Interviewer: The target is the bacterial ferric uptake regulation protein: MRHDAVIALLTRHGIQPSAQRVAVADYVLFTDEHPSADRVFAKVRKVLPVLSRATVYNTLNLLVRKGLLRELVLAEGKVVFDPKLERHHHFVDEATGRIFDVPWEALEVRKVTDLEDFEVAEYQVVLRGRRAQRRK

The starting binder is a nanobody, numbered sequentially along its chain: QVQLQESGGGLVQAGGSLRLSCAASGSTFRISYMGWYRQAPGKLRELVAAIIRNGLTYYADSVKGRFTISRDNAKNTVYLQMNSLKAEDTAVYYCNAEYRRSGTDYDYWGQGTQVTVSS

Predicted starting complex, target first:
């Protein structure tokens, strides 16, 4: 029962597992998408009509602070949430707005540690373009 | 119709190891959650370990560091490697999976496999 796992995970990280917080976490931690807060609200409200927008924002931010969810800041301040904690890169299909994961080893970013003025703690690559047509 | 089959249980001495397997068969569309539960006589069923998503894992405090959950997507199988077994690990172990179909999650359980740890 994945609700049991969600409750246990929240509790371990010091998050009181209210019904609304559990509903938000149950959606966002298991999605393959990169939802915005507004998309999370729209999806979860369908199964929990009493859900408040404030609870969605607060829960998503709490999950990010506790390391259970990543925040991805896109161009022009657009923010989406990424449940995949393993490091990876992203591809944004500009025709559809869909975001895809790109394996870390699929790209090589050279000389990151050679930057003399900076101690780089992390980096990520966001690629933009159009999705290639799939071949048989 | 999804069916779960546990295997790998048995009798083992304290300090020993067992590896449980749970194979999923039937019409599996998309697995969103797989976990292991256990129930000792007279106790409530408790969550032992889970793969929550894309490698995000949970372990109960009582088994953390001793048990490892893993998944083979090609075989639709989840494993529980149990090391340094203790008498208090004696229980029936149940595999649980949730599958998404048409936007609805369906909950499935195996029949259970007995693990007995002797002193």
């Amino acid at each position: 029962m994945r609700h049991d796992a969600v409750i246990a995970l929240l509790t371990r990280h010091g998050i009181q597992p209210s019904a609304q917080r559990v509903a938000v976490a149950d959606y966002v931690l298991f999605t393959d998408e990169h939802p915005s807060a507004d998309r999370v609200f729209a999806k979860v409200r369908k199964v929990l009509p009493v859900l408040s927008r404030a609870t969605v924002y607060n829960t998503l931010n709490l999950l990010v602070r506790k390391g259970l969810l990543r925040e991805l800041v896109l161009a022009e301040g657009k923010v989406v949430f990424d449940p995949k904690l393993e490091r990876h890169h992203h591809f944004v299909d500009e025709a559809t707005g869909r975001i895809f994961d790109v394996p870390w080893e699929a790209l090589e970013v050279r000389k990151v540690t050679d930057l003399e003025d900076f101690e780089v703690a992390e980096y990520q690559v966001v690629l933009r373009g159009r999705r290639a047509q799939r071949r048989k | 119709q999804v069916q779960l089959q546990e295997s790998g249980g048995g009798l083992v001495q304290a300090g020993g190891s067992l590896r449980l397997s749970c194979a999923a068969s039937g019409s599996t569309f998309r697995i969103s959650y797989m976990g292991w539960y256990r129930q000792a006589p007279g106790k409530l069923r408790e969550l032992v370990a889970a793969i929550i998503r894309n490698g995000l894992t949970y372990y109960a405090d009582s088994v953390k560091g001793r048990f490892t959950i893993s998944r083979d997507n090609a075989k639709n199988t989840v494993y529980l490697q149990m090391n340094s077994l203790k008498a208090e690990d004696t229980a029936v172990y149940y595999c649980n999976a949730e599958y998404r179909r048409s936007g609805t999650d369906y909950d499935y359980w195996g029949q259970g496999t007995q693990v007995t740890v002797s002193s």

Where do they meet?

Designer: Near the target's N-terminus. The site includes M1, helical residues such as R2, D4, A5, A8, L9, R12 and F30, and loop residues such as T31, D32, L68, P83 and L85. The structures here are models, and every effect on binding is computed from them rather than measured.

Interviewer: What does S32N/T57S do to the starting design?

Designer: It outperforms the start in silico and becomes the current lead. In CDR1, asparagine keeps the hydrogen bond that serine makes to target R2. Position 57, in CDR2, has no lasting contact either way. These contacts don't explain the gain, and this candidate can't separate the two substitutions.

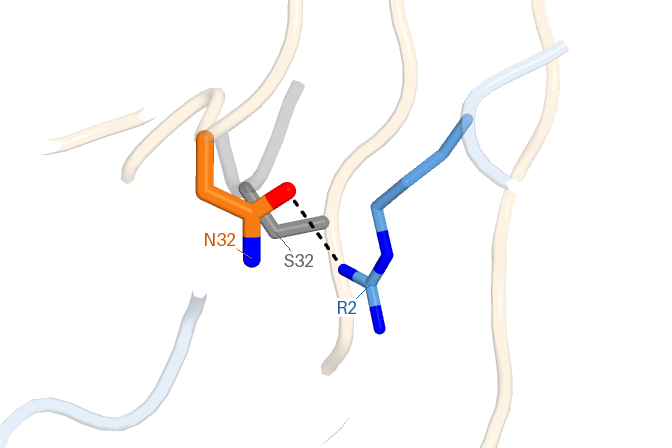
S32N beside target R2, with the old side chain in gray, the new one in orange and the target in blue. The close-ups each come from a single predicted structure, whose polar contacts are dashed; the text goes by what most predictions agree on, which may be fewer bonds.

Interviewer: What about Y58N, in CDR2?

Designer: Predicted binding is sharply reduced. The tyrosine lies against target A8 and R12, whereas the asparagine variant has no reliable docked position. A small polar side chain probably can't replace the ring's broad contact with this helix.

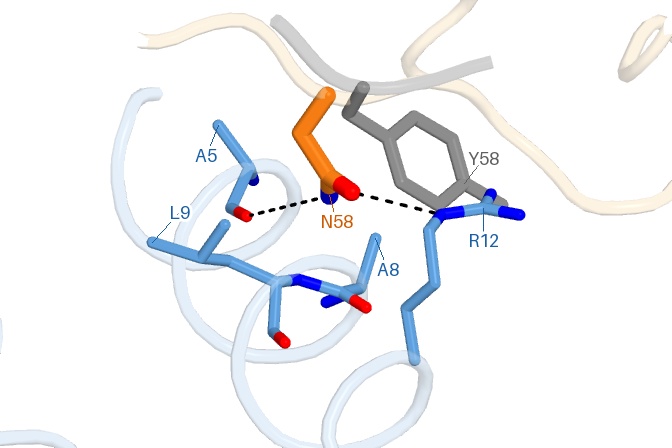
Y58N with target A5, A8, L9 and R12.

Interviewer: And Y33W/R100K?

Designer: That candidate underperforms badly in silico. Y33 in CDR1 nestles among target M1, R2, A5 and F30, while R100 in CDR3 sits near the like charge of target R2. The variant can't be placed with confidence. Tryptophan may be too bulky, but the lysine could also contribute.

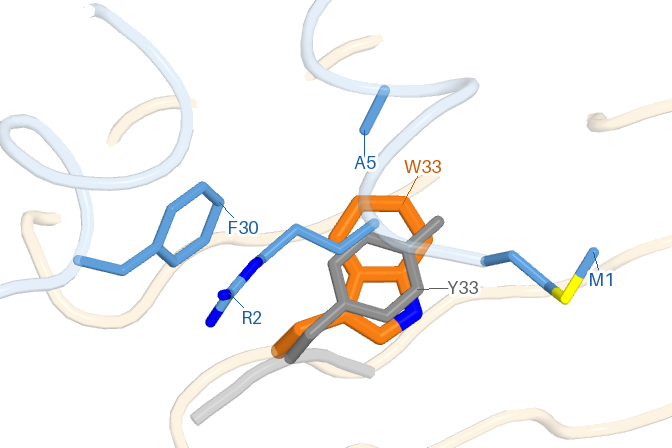
Y33W with target M1, R2, A5 and F30.

Interviewer: How does R53L fare?

Designer: Predicted binding is greatly reduced. This CDR2 arginine forms a salt bridge with target D32 and a hydrogen bond to the backbone of target T31. Leucine can make neither, which plausibly explains why no dependable binding mode emerges.

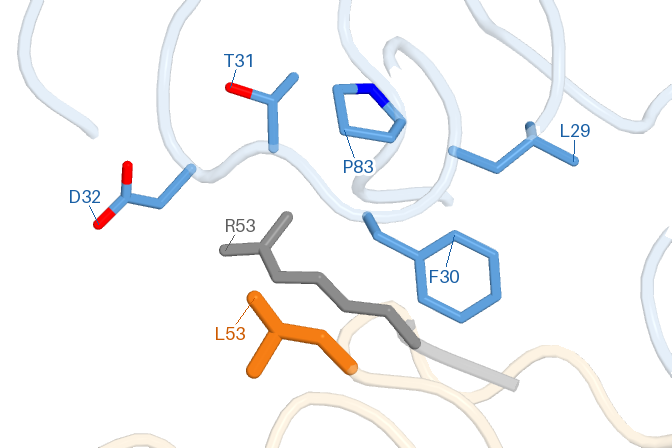
R53L with target L29, F30, T31, D32 and P83.

Interviewer: What happens with G55R/E98Q?

Designer: It underperforms the current lead in silico. In CDR2, G55 only grazes target E86. Arginine reaches target L85 and hydrogen-bonds to its backbone, but also approaches the positive target R70. In CDR3, glutamine still touches target R2, but loses glutamate's hydrogen bond to that residue's backbone and its contact with target M1. Binder N54 gains a hydrogen bond, while Y37 and Y59 lose theirs. Either substitution could be responsible.

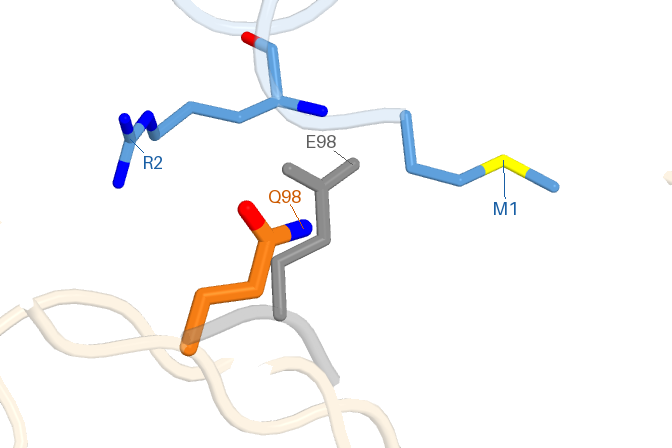
E98Q with target M1 and R2.

Interviewer: What about Y59N, in CDR2?

Designer: Predicted binding is greatly improved, making this the current lead. Both residues hydrogen-bond to target R12 through their own backbone, so the effect looks indirect. Binder N32 picks up target F30 as Y33 leaves it, and Y33 gains a hydrogen bond to the backbone of target M1. Binder L47 shifts from target A5 to D4, and E98 loses its bond to the backbone of target R2. The nanobody may be seated differently, though the contacts don't show why.

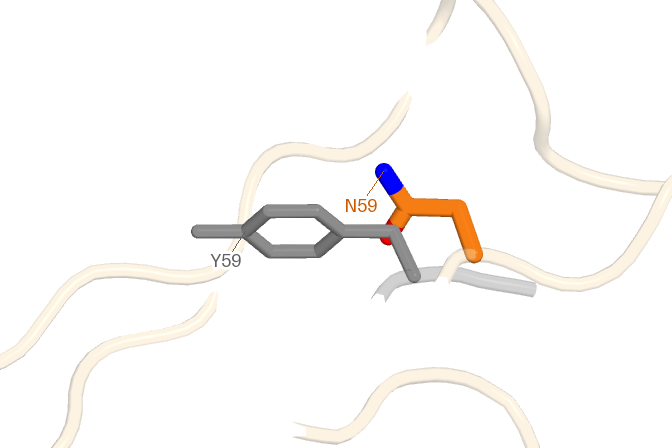
Y59N, with no target residue close enough to be drawn.

Interviewer: How about D105V/D107P, both in CDR3?

Designer: The pair underperforms by a wide margin in silico. Valine gives up the salt bridge from D105 to target R2, while proline keeps position 107's contact with target M1. Elsewhere, binder N32 loses target F30 and I52 loses target L9. The missing charge is a plausible cause, but proline could also distort the loop.

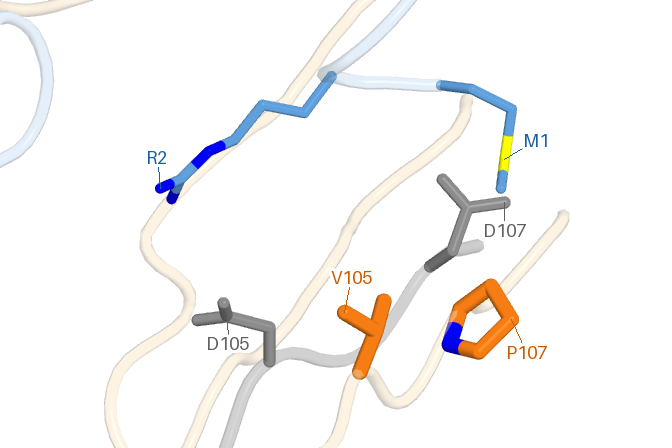
D107P and D105V with target M1 and R2.

Interviewer: And N54D/D107L?

Designer: Predicted binding is strongly reduced. N54 in CDR2 hydrogen-bonds to the backbone of target L68 and P83 and rests against target L85. Aspartate holds none of these contacts, perhaps because it lacks an amide to donate hydrogen bonds to backbone carbonyls. Leucine at 107 still touches target M1, but its share of the loss is unknown.

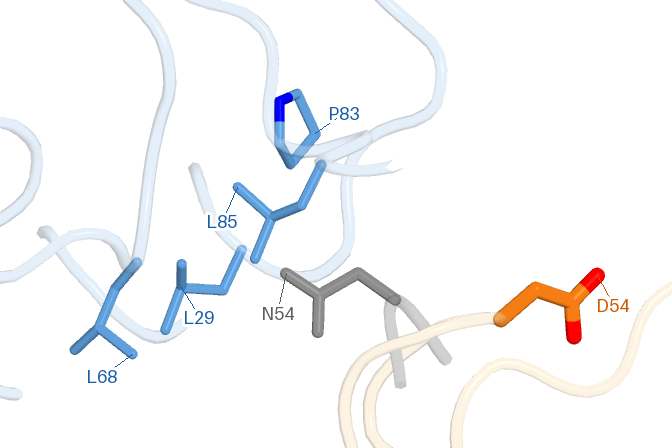
N54D with target L29, L68, P83 and L85.

Interviewer: What comes of Y33T/N96L?

Designer: It underperforms heavily in silico. Binder Y33 and N96, in CDR3, both hydrogen-bond to the backbone of target M1, and the tyrosine also contacts target M1, R2 and A5. Threonine is much shorter and leucine's side chain can't hydrogen-bond, so either could explain why the variant finds no convincing position.

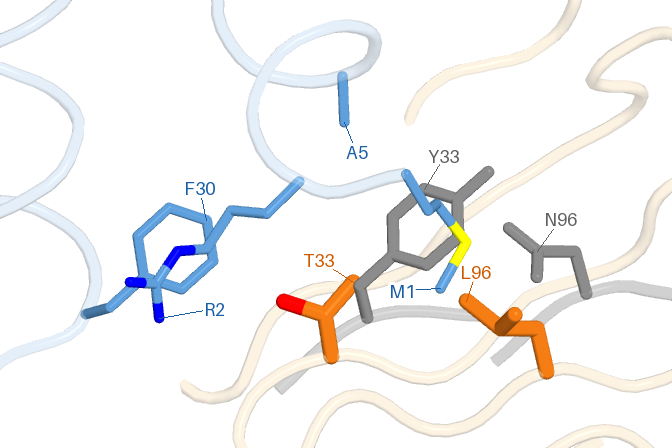
Y33T and N96L with target M1, R2, A5 and F30.

Interviewer: What about R30Y/Y33N, both in CDR1?

Designer: Predicted binding is much reduced, and the placement is uncertain. Tyrosine can't reproduce the salt bridge from R30 to target D32, and asparagine lacks the ring that Y33 sets against target M1, R2 and A5. Larger and smaller replacements for Y33 both fare poorly, suggesting a close fit, although each comes with another substitution.

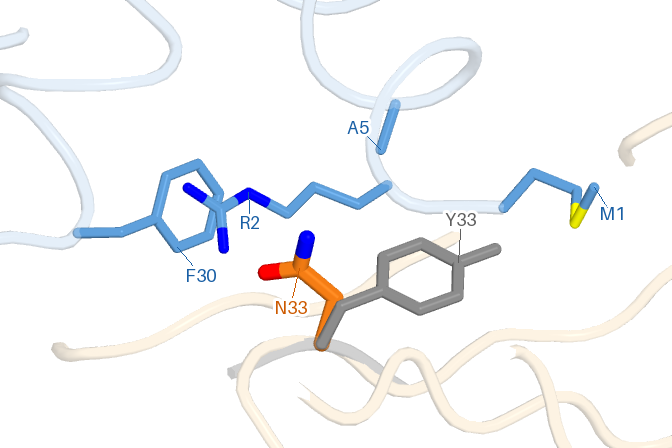
Y33N laid onto the earlier design's pose, with target M1, R2, A5 and F30.

Interviewer: What does E98Q do by itself?

Designer: It substantially underperforms the current lead in silico. Here E98 forms a salt bridge with target R2, and glutamine offers a neutral hydrogen bond instead. Binder Y33 also loses its hold on target M1, and Y37 its hydrogen bond to target D4. Since the two side chains are similar in size, the negative charge appears to matter.

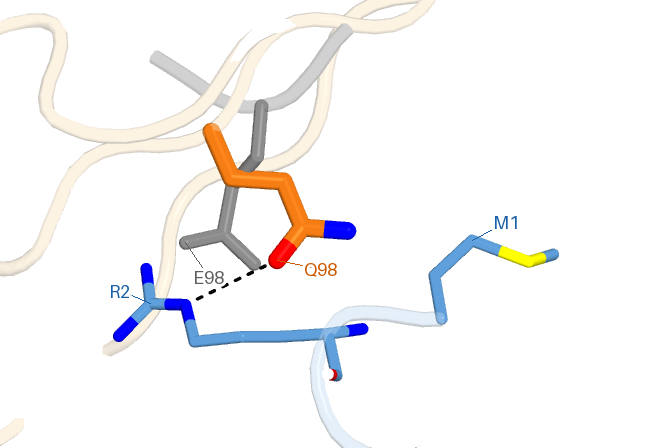
E98Q with target M1 and R2.

Interviewer: And Y58L?

Designer: Predicted binding is reduced. Tyrosine spans target A8, L9 and R12, while leucine covers target A5, A8 and L9. Binder I52 also loses target L9. Leucine keeps a defined binding mode, which asparagine fails to do in an earlier lead. I infer that hydrophobic surface helps here and the longer aromatic side chain fits best.

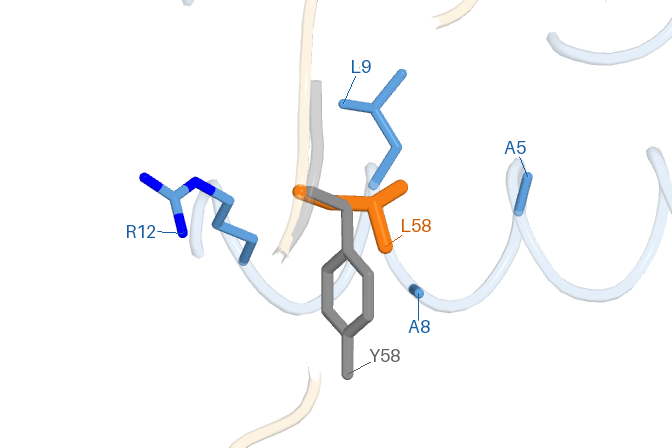
Y58L with target A5, A8, L9 and R12.

Interviewer: What happens with N32S, which restores the starting residue?

Designer: In silico, it underperforms markedly. Asparagine lies against target F30, whereas serine hydrogen-bonds to target R2. Binder Y33 returns to target F30 and loses its bond to the backbone of target M1. Asparagine is therefore favored in this background, possibly because it supports the arrangement seen after Y59N.

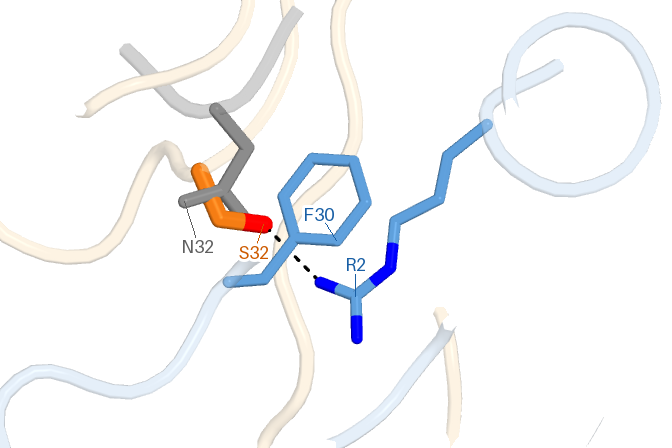
N32S with target R2 and F30.

Interviewer: How does D105Y do?

Designer: Predicted binding is severely reduced. The salt bridge to target R2 disappears, and tyrosine only brushes target R2 and D26. Binder N54 also loses its bond to the backbone of target L68. With the valine candidate, this suggests that position 105 needs its negative charge.

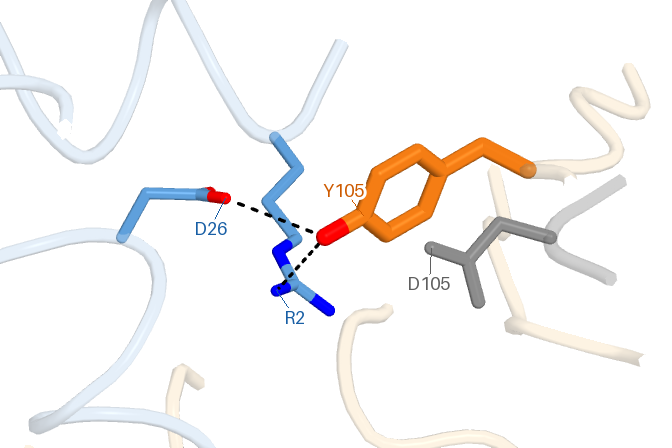
D105Y with target R2 and D26, the old binder laid onto the new pose.

Interviewer: What about E98D?

Designer: It outperforms the current lead in silico and takes its place. Aspartate keeps both the close contact and the salt bridge with target R2, and binder R100 gains a salt bridge to target D32. Unlike glutamine, it preserves the charge, and its shorter reach may let CDR3 settle more favorably.

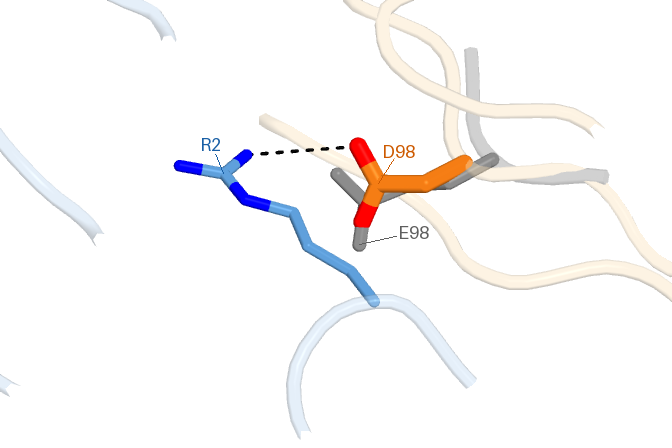
E98D with target R2.

Interviewer: And N32W?

Designer: Predicted binding is considerably reduced. Tryptophan extends beyond target F30 to T31 and D32, but binder R53 loses its salt bridge to target D32. Binder Y33 and N54 also lose hydrogen bonds to the backbone of target M1 and L68, respectively. The large ring probably displaces its neighbors, so touching more of the target doesn't pay.

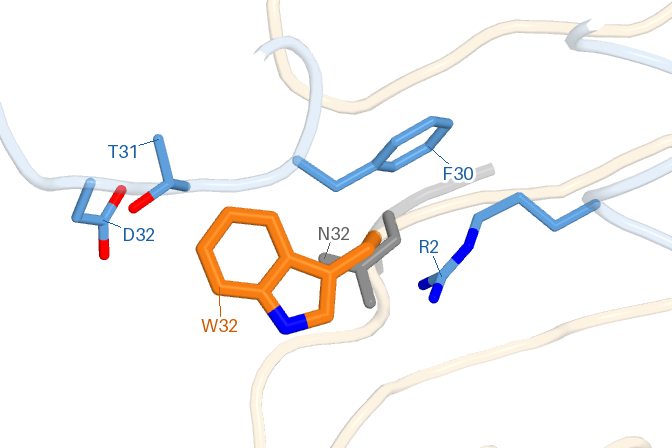
N32W with target R2, F30, T31 and D32.

Interviewer: Which design comes out best overall?

Designer: The one carrying S32N/T57S/Y59N/E98D. It far outperforms the start in silico, and its interface is modelled with confidence: QVQLQESGGGLVQAGGSLRLSCAASGSTFRINYMGWYRQAPGKLRELVAAIIRNGLSYNADSVKGRFTISRDNAKNTVYLQMNSLKAEDTAVYYCNADYRRSGTDYDYWGQGTQVTVSS

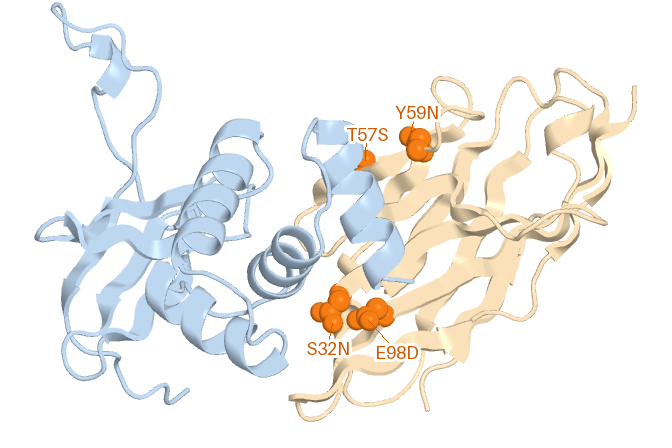
The final complex, with the target in pale blue, the binder in pale orange and the side chains that differ from the start as orange spheres.

Interviewer: What does this target want from a binder?

Designer: The predictions favor charges matched to both target R2 and target D32. Acidic binder residues at 98 and 105 engage the arginine, with aspartate preferred at 98. Binder R30, R53 and R100 pair with the target's aspartate, and R53 has the clearest individual support.

They also favor hydrogen bonds to the target's backbone: binder Y33, Y37 and N96 at target M1, and binder N54 at target L68 and P83. That evidence is weaker, since none is substituted alone. Over the helix, binder Y58 covers target A8 and L9, and I52 and L56 add hydrophobic contact. Asparagine suits position 32, beside target F30, and position 59, where its benefit seems indirect.

The predictions argue against neutralizing 53, 98 or 105, shrinking Y58, or putting either serine or a bulky ring at 32. Replacing Y33 also looks risky.